Researcher: The target is the YueH family protein from Staphylococcus auricularis: MKIRALPDAFNHARTYMMHHPDAHVYLIAIPDFEWSIELAEDASQNDVEETLVLHLFSEMDEPQATLLASYISNWIFEDKGANE

The starting nanobody, numbered sequentially along its chain, is: QVQLVESGGGLVQAGGSLRLSCVVSGSISSSGLMGWYRQAPGKQRELVAAINSSGSTGYVDSVKGRFTISKDNAKKTVYLQMNSLKPEDTADYFCNLRNLRDPDLDVWGQGTQVTVSS

Predicted complex (target, then binder):
């Protein structure tokens, strides 16, 4: 399990990432937003980013959702590169 | 070379329903995020609903439970079913196709007006 503080635009909210290889998912959780998502391990970066935007619409406006989806998707794919 | 044409707007009384259609024509080289946006007079354009290439959907809170986005890949059409319409839903509704990782793929339709009378 890895933890990263989000940028200032998101008030440095603590974000948790867990790779669950047996379930073939990444779990992302942001407790300050009461929000979490499971993402397919084999999804492309574009598909991950689109899925994140879709599920963030209920939490924030579209420009903020797009920005946050980019940060999270980049983090997931940095992690995939580091663990391989 | 991708074009979006909206239809289905009109005047409807509060509590009524409308179904908007967005027909995609031209060559689509990659999948993208499709969305419905709306713009009321004197307000900024806002996202209403979106659907991705795998068929997953997202909605803003103000329309959840009332609006449904769907697509028919055979007809190259995206729909917005609008139920339980309210006067505050009055706006120009725009269809959008974009790829979040390729800014050159950002296409808009001309829009269709929805007016909800009380």
């Amino acid at each position: 399990m890895k933890i990263r503080a989000l940028p200032d635009a998101f008030n440095h909210a603590r974000t948790y990432m867990m790779h669950h290889p047996d379930a073939h998912v990444y779990l992302i959780a942001i407790p300050d937003f009461e929000w979490s998502i499971e993402l397919a391990e084999d999804a492309s970066q574009n598909d991950v980013e689109e899925t994140l935007v879709l599920h963030l619409f209920s939490e924030m406006d579209e420009p903020q959702a797009t920005l946050l989806a980019s940060y999270i998707s980049n983090w997931i794919f940095e992690d995939k590169g580091a663990n391989e | 070379q991708v074009q979006l044409v909206e239809s289905g707007g009109g005047l409807v009384q509060a509590g009524g329903s409308l179904r908007l259609s967005c027909v995609v024509s031209g060559s689509i080289s990659s999948s993208g995020l499709m969305g419905w946006y709306r713009q009321a007079p004197g307000k900024q354009r806002e996202l209403v609903a979106a659907i991705n290439s795998s068929g997953s959907t997202g909605y803003v809170d103000s329309v959840k439970g009332r609006f449904t986005i769907s697509k028919d890949n055979a007809k190259k059409t995206v729909y917005l079913q609008m139920n339980s319409l309210k006067p505050e839903d009055t706006a120009d509704y725009f269809c959008n196709l974009r790829n979040l990782r390729d800014p050159d793929l950002d296409v808009w339709g001309q829009g269709t007006q929805v007016t909800v009378s009380s």

Modeller: All structures and binding effects here are computed rather than measured, however plausible they seem.

Researcher: The first trial is G32Y+L100P. In the binder, CDR1's Gly32 grazes target Glu50, and CDR3's Leu100 rests against target Glu49, Glu50 and Val53.

Modeller: The pair is predicted to be harmful, with no reliable placement on the target. Proline may distort CDR3 while giving up leucine's reach, though tyrosine could share the blame.

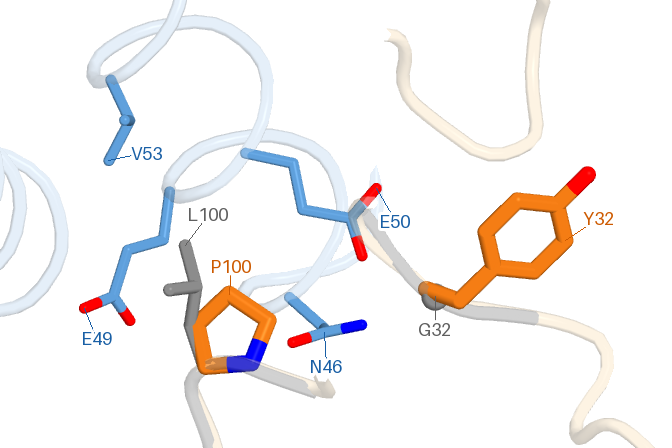
G32Y+L100P near target Asn46, Glu49, Glu50 and Val53, with old side chains gray, new ones orange and target residues blue. The close-ups each come from a single predicted structure, whose polar contacts are dashed; the text counts only contacts that most of the models share.

Researcher: What about G32Y+S54R+L100P? The binder's Ser54, in CDR2, has no lasting contact.

Modeller: This ranks lower than the parent, the best design so far, and its position is uncertain. Adding arginine near an acidic surface does not rescue the pair.

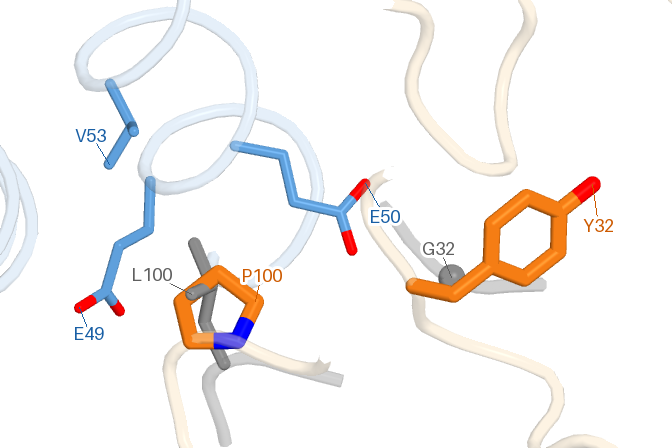
G32Y and L100P beside target Glu49, Glu50 and Val53.

Researcher: Next is L33V+N52D+T57I. Binder Leu33 and Asn52 lie against target Glu50 and Leu54, and binder Thr57 brushes that leucine.

Modeller: A weaker binder is expected, without a dependable pose. Valine shortens a contacting side chain, and aspartate may repel target Glu50.

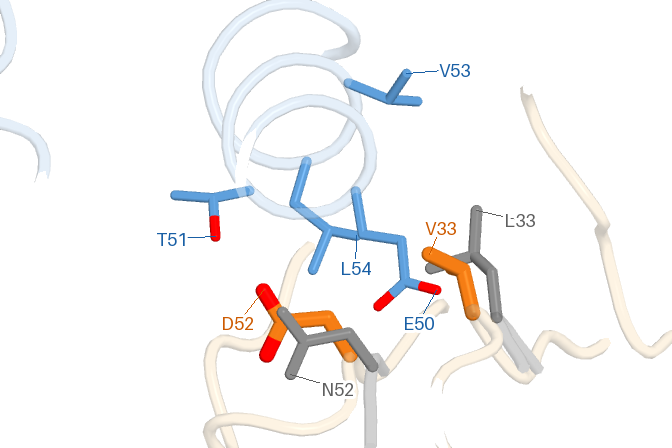
L33V and N52D beside target Glu50, Val53 and Leu54.

Researcher: And G58I+R98P+R101Y? Binder Gly58 skims target Leu54 and Phe57. In CDR3, Arg98 forms a salt bridge with target Glu62, while Arg101 pairs with target Glu49 and touches Gln45 and Asn46.

Modeller: It ranks lower and finds no convincing fit. Neither replacement for arginine is charged, so lost salt bridges are a plausible cause.

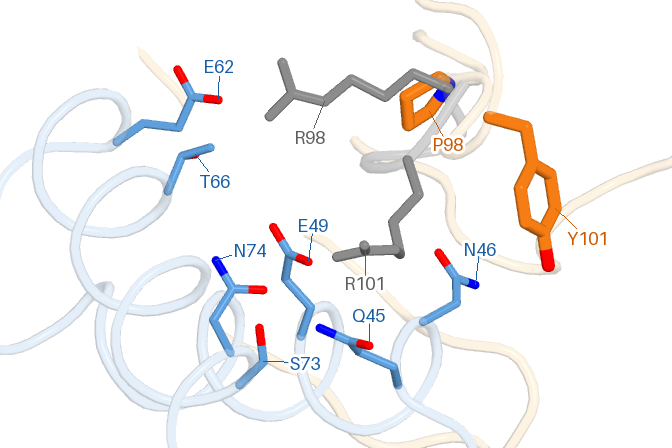
R98P and R101Y overlaid on the parent's pose, near target Glu49 and Glu62.

Researcher: N52W+R101H changes the binder's asparagine beside target Glu50 and Leu54, and its arginine at target Glu49.

Modeller: These substitutions are predicted to be harmful, leaving the pose unresolved. Tryptophan may crowd the helix, and histidine, shorter and mostly neutral, is a poor stand-in for arginine.

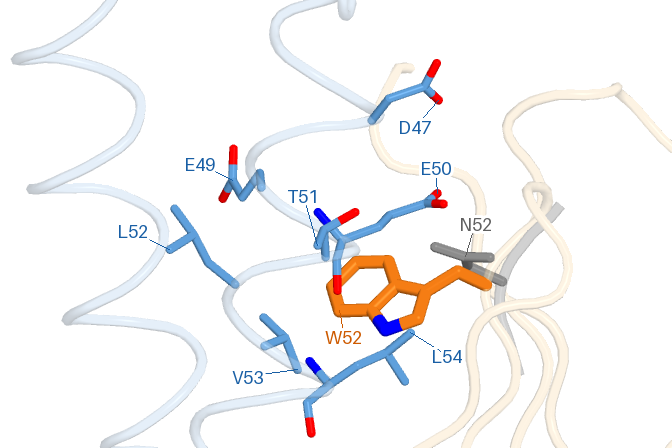
N52W overlaid on the parent's pose, near target Glu50 and Leu54.

Researcher: What does I28V+S56E do? Binder Ile28 has no steady partner, and Ser56 in CDR2 just reaches target Leu54.

Modeller: It ranks far higher and becomes the parent. Glu56 lies along target Leu54 and hydrogen-bonds to His55. Binder Leu33 also gains target Val53, and framework Val60 gains target Phe57. Val28 stays out of contact, so glutamate's longer reach and polar tip are the likelier explanation, though neither substitution is tested alone.

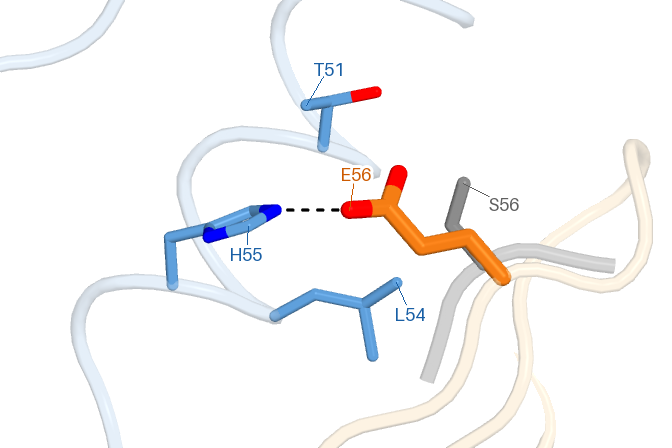
S56E beside target Thr51, Leu54 and His55.

Researcher: Now G32Y+S54R+N99Q. Binder Gly32 grazes target Glu50, Ser54 lacks a partner, and Asn99 brushes target Asn46.

Modeller: A much weaker binder is expected. Target Glu50 gains hydrogen bonds from binder Ser31 and Tyr32's backbone, Arg54 meets target Asp47, and Gln99 has no steady contact. But binder Leu33 loses target Glu50 and Val53, and framework Tyr37 loses a hydrogen bond to target Glu62. The new contacts seem to cost more central ones.

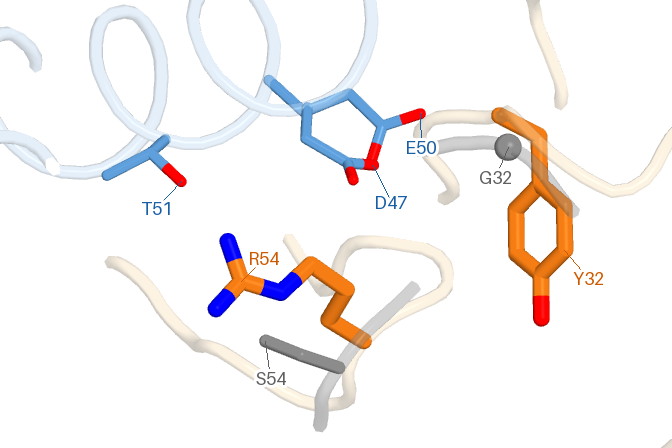
G32Y and S54R near target Asp47, Glu50 and Thr51.

Researcher: How about I51L+E56I+R101W? Binder Ile51 skims target Leu54, Glu56 bonds to target His55, and Arg101 in this parent bonds to target Asn74 as well as Glu49.

Modeller: The set is predicted to be very harmful, with no trustworthy pose. Isoleucine cannot keep the histidine bond, nor tryptophan the salt bridge, which may explain it.

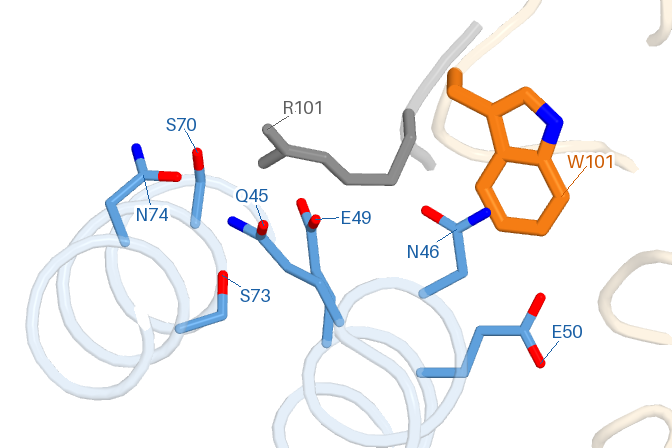
R101W near target Asn46, Glu49 and Asn74.

Researcher: E56F+G58S+R101I changes the same glutamate and arginine, plus the binder glycine beside target Phe57.

Modeller: This ranks far lower, and its placement is unclear. Again, hydrophobic side chains replace charged ones where the target seems to favor polar partners.

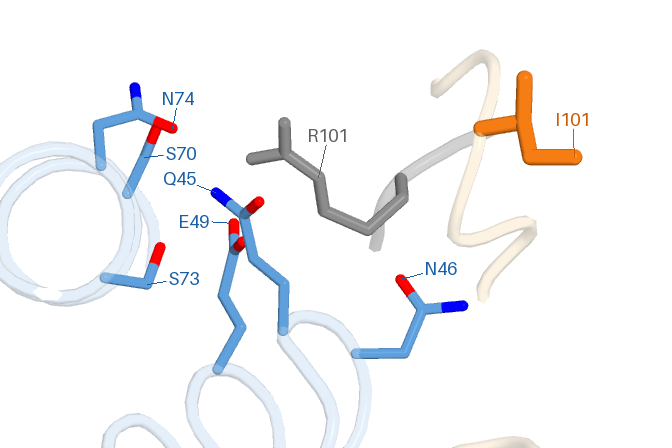
R101I overlaid on the parent's pose, near target Glu49 and Asn74.

Researcher: Consider S31K+N99Y+R101L. Binder Ser31 has no steady contact, Asn99 grazes target Asn46, and Arg101 pairs with target Glu49.

Modeller: It is expected to be a weaker binder. Lys31 and Tyr99 find no lasting partners, and Leu101 keeps only target Asn46. Target Glu50 gains a bond to binder Gly32's backbone but loses Leu33. The missing polar contacts of Arg101 probably matter.

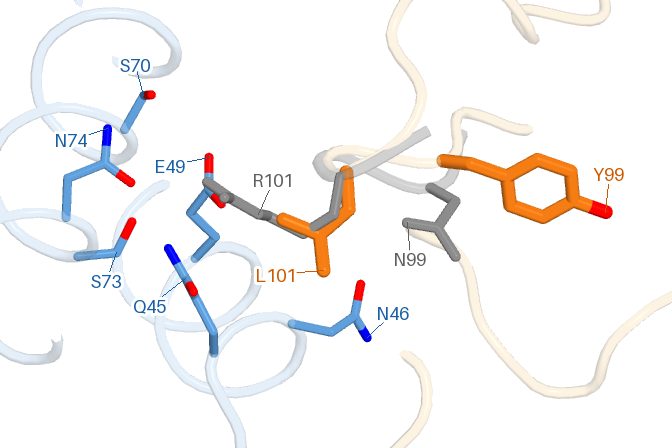
N99Y and R101L near target Asn46, Glu49 and Asn74.

Researcher: And A50V+Y59M+R101P? Binder Ala50 sits against target Phe57, Tyr59 brushes target Phe57 and Ser58, and Arg101 makes its salt bridge.

Modeller: They rank far lower, with no settled pose. Proline removes the charge and constrains the loop, while valine may crowd target Phe57.

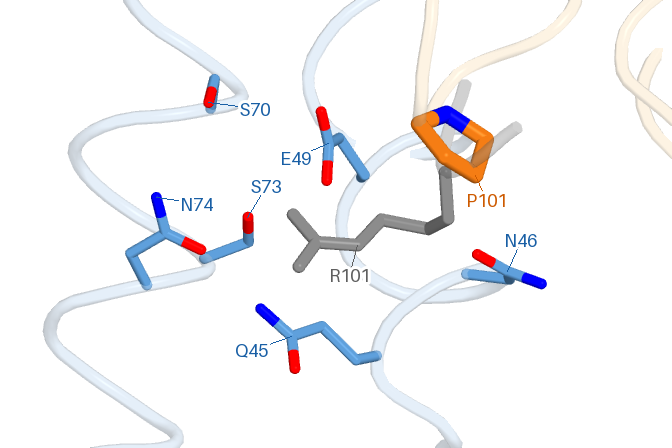
R101P overlaid on the parent's pose, near target Asn46 and Glu49.

Researcher: What about G32Y+L100P on the current parent? Binder Gly32 skims target Glu50, and Leu100 touches target Glu49 and Glu50.

Modeller: Here the pair is predicted to be very harmful, and the pose is unreliable. Tyr32 allows a defined pose in G32Y+S54R+N99Q, which makes proline the stronger suspect.

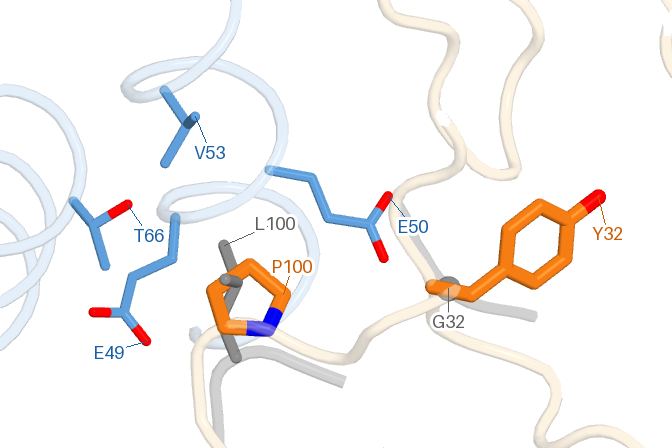
G32Y+L100P beside target Glu49, Glu50, Val53 and Thr66.

Researcher: G58P+Y59R changes neighboring binder residues that lightly touch target Phe57.

Modeller: That ranks far lower, without a credible fit. Such faint contacts hardly explain it; proline may disrupt the strand leaving CDR2.

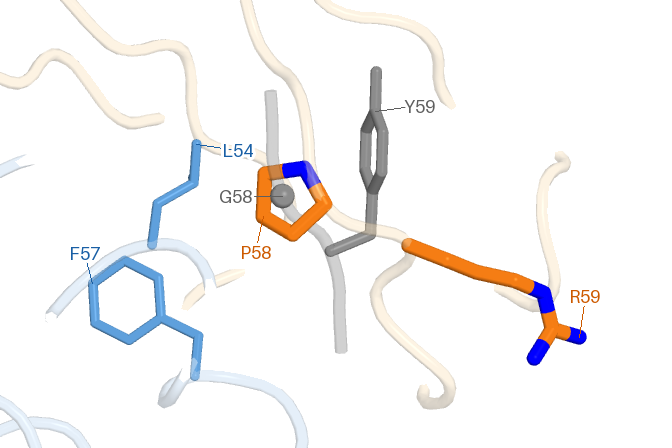
G58P+Y59R near target Leu54 and Phe57.

Researcher: Next, G58L+R98L+R101L replaces the binder glycine near target Leu54 and Phe57, and the arginines paired with target Glu62 and Glu49.

Modeller: A weaker binder is expected. Leu58 meets target Leu54 and Phe57, Leu98 meets target Phe57 and Glu62, and Leu101 only grazes target Thr66. Binder Pro103 gains target Glu62, Pro63 and Thr66, but binder Leu33, Leu47 and Val60 lose contacts. The added nonpolar contact apparently cannot offset those losses and the missing salt bridges.

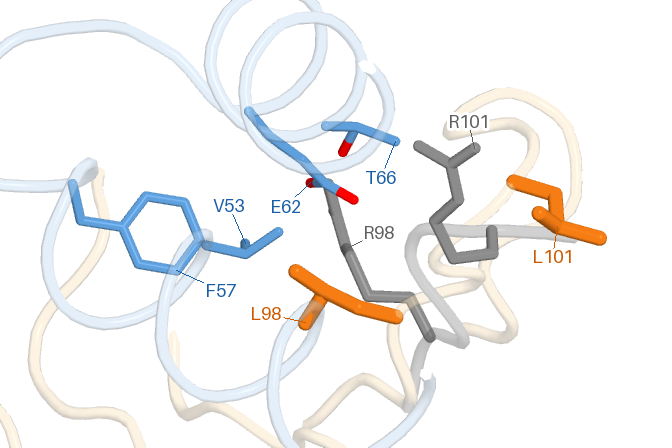
R98L and R101L near target Phe57, Glu62 and Thr66, with the parent overlaid on the new pose.

Researcher: What of L33F+S53G+L100F? Binder Leu33 touches target Glu50, Val53 and Leu54. Binder Ser53 bonds to target Glu50 through backbone and side chain, and Leu100 touches target Glu49 and Glu50.

Modeller: This is predicted to be helpful and becomes the parent. Phe33 keeps leucine's partners, and Gly53 keeps the backbone bond. Phe100 adds target Val53 and Thr66, plus a backbone hydrogen bond to target Asn46. The rings probably cover the helical surface more fully, although no single substitution can be credited.

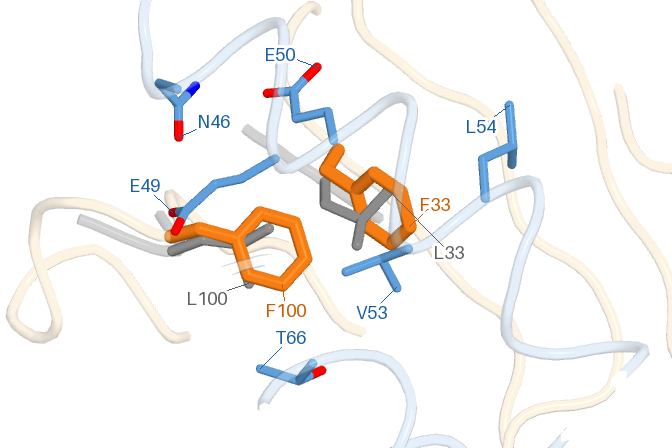
L33F and L100F beside target Asn46, Glu50, Val53, Leu54 and Thr66.

Researcher: Then F33V+E56S+F100L? These replace the binder's rings at target Val53 and its glutamate at target His55.

Modeller: It ranks far lower, with no clear pose. Smaller side chains probably give up both surface coverage and the histidine bond. Ser56 and Leu100 allow a pose in the starting design, so suspicion also falls on Val33.

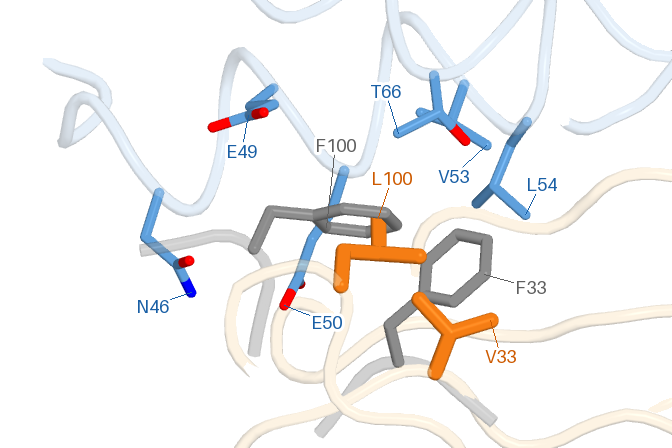
F33V and F100L beside target Glu50, Val53, Leu54 and Thr66.

Researcher: And G58L+Y59R+R101G? Binder Gly58 and Tyr59 skim target Phe57, while Arg101 touches target Gln45, Asn46 and Glu49.

Modeller: A much weaker binder is expected, and its position is doubtful. Glycine removes the arginine side chain entirely, a likely cost, though the other substitutions may contribute.

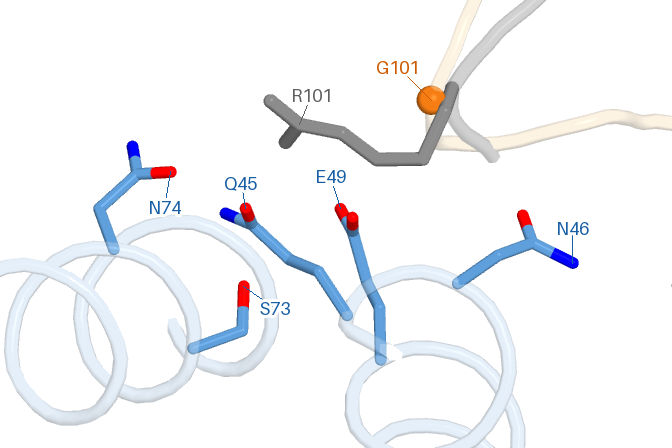
R101G near target Gln45, Asn46 and Glu49.

Researcher: Take E56Y+Y59K+R98E. Binder Glu56 bonds to target His55, Tyr59 brushes target Phe57 and Ser58, and Arg98 pairs with target Glu62.

Modeller: The combination is predicted to be very harmful and cannot be placed reliably. Glu98 would face a like charge, and tyrosine may not reproduce the bond to histidine.

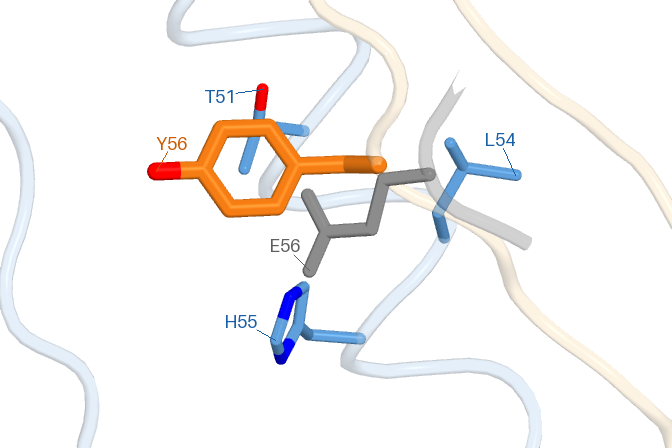
E56Y beside target Thr51, Leu54 and His55.

Researcher: What happens with F33G+E56Q? Binder Phe33 covers target Glu50, Val53 and Leu54, while Glu56 engages target Leu54 and His55.

Modeller: This ranks far lower. Gly33 offers only a backbone bond to target Glu50, and Gln56 merely skims target Thr51, Leu54 and His55. Binder Arg101 gains a backbone bond to target Asn46, but Tyr37 loses target Glu62. Both the ring and the negative charge may matter, but their effects cannot be separated.

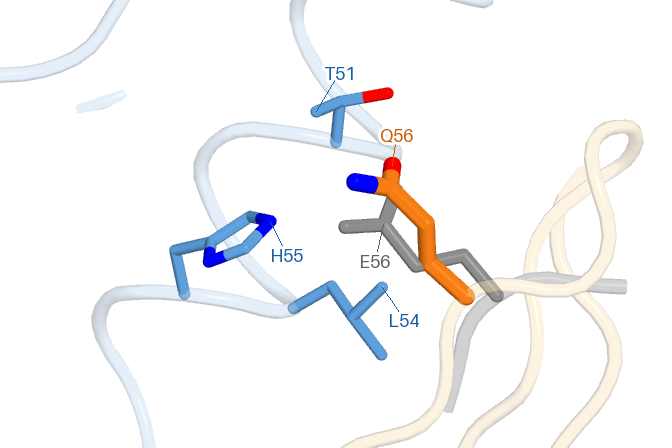
E56Q beside target Thr51, Leu54 and His55.

Researcher: Which design is best overall?

Modeller: The one carrying I28V+L33F+S53G+S56E+L100F. It ranks far higher than the start, with moderate confidence in its predicted interface. Its sequence is: QVQLVESGGGLVQAGGSLRLSCVVSGSVSSSGFMGWYRQAPGKQRELVAAINGSGETGYVDSVKGRFTISKDNAKKTVYLQMNSLKPEDTADYFCNLRNFRDPDLDVWGQGTQVTVSS

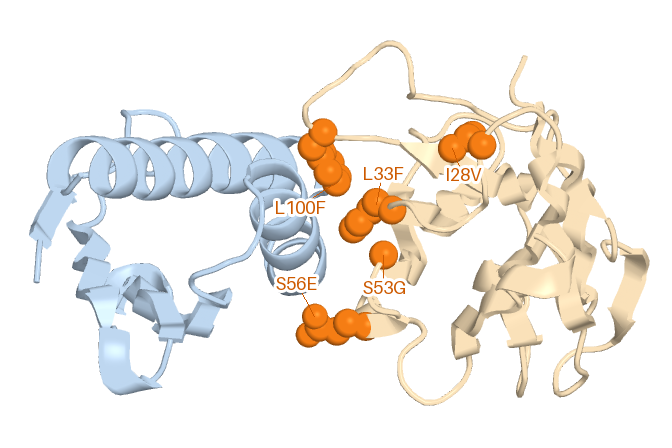
The final complex, with the target pale blue, the binder pale orange and side chains that differ from the start as orange spheres.

Researcher: What does this target want from a binder?

Modeller: The predictions favor covering a hydrophobic helical patch and pairing with the polar residues around it. Large nonpolar side chains at binder positions 33 and 100, preferably phenylalanine, cover target Glu50 and Val53, with Phe33 reaching Leu54. Binder Leu47, Ala50 and Val60 surround target Phe57, while binder Asn52 and Gly53's backbone meet target Glu50.

Around that core, they favor binder Arg98 and Tyr37 at target Glu62, Arg101 at target Glu49, and Glu56 at target His55. They disfavor removing those charges, shrinking position 33, placing acidic residues opposite the target's glutamates, and putting proline at binder positions 58, 98, 100 or 101. Every trial combines substitutions, so each preference remains an inference.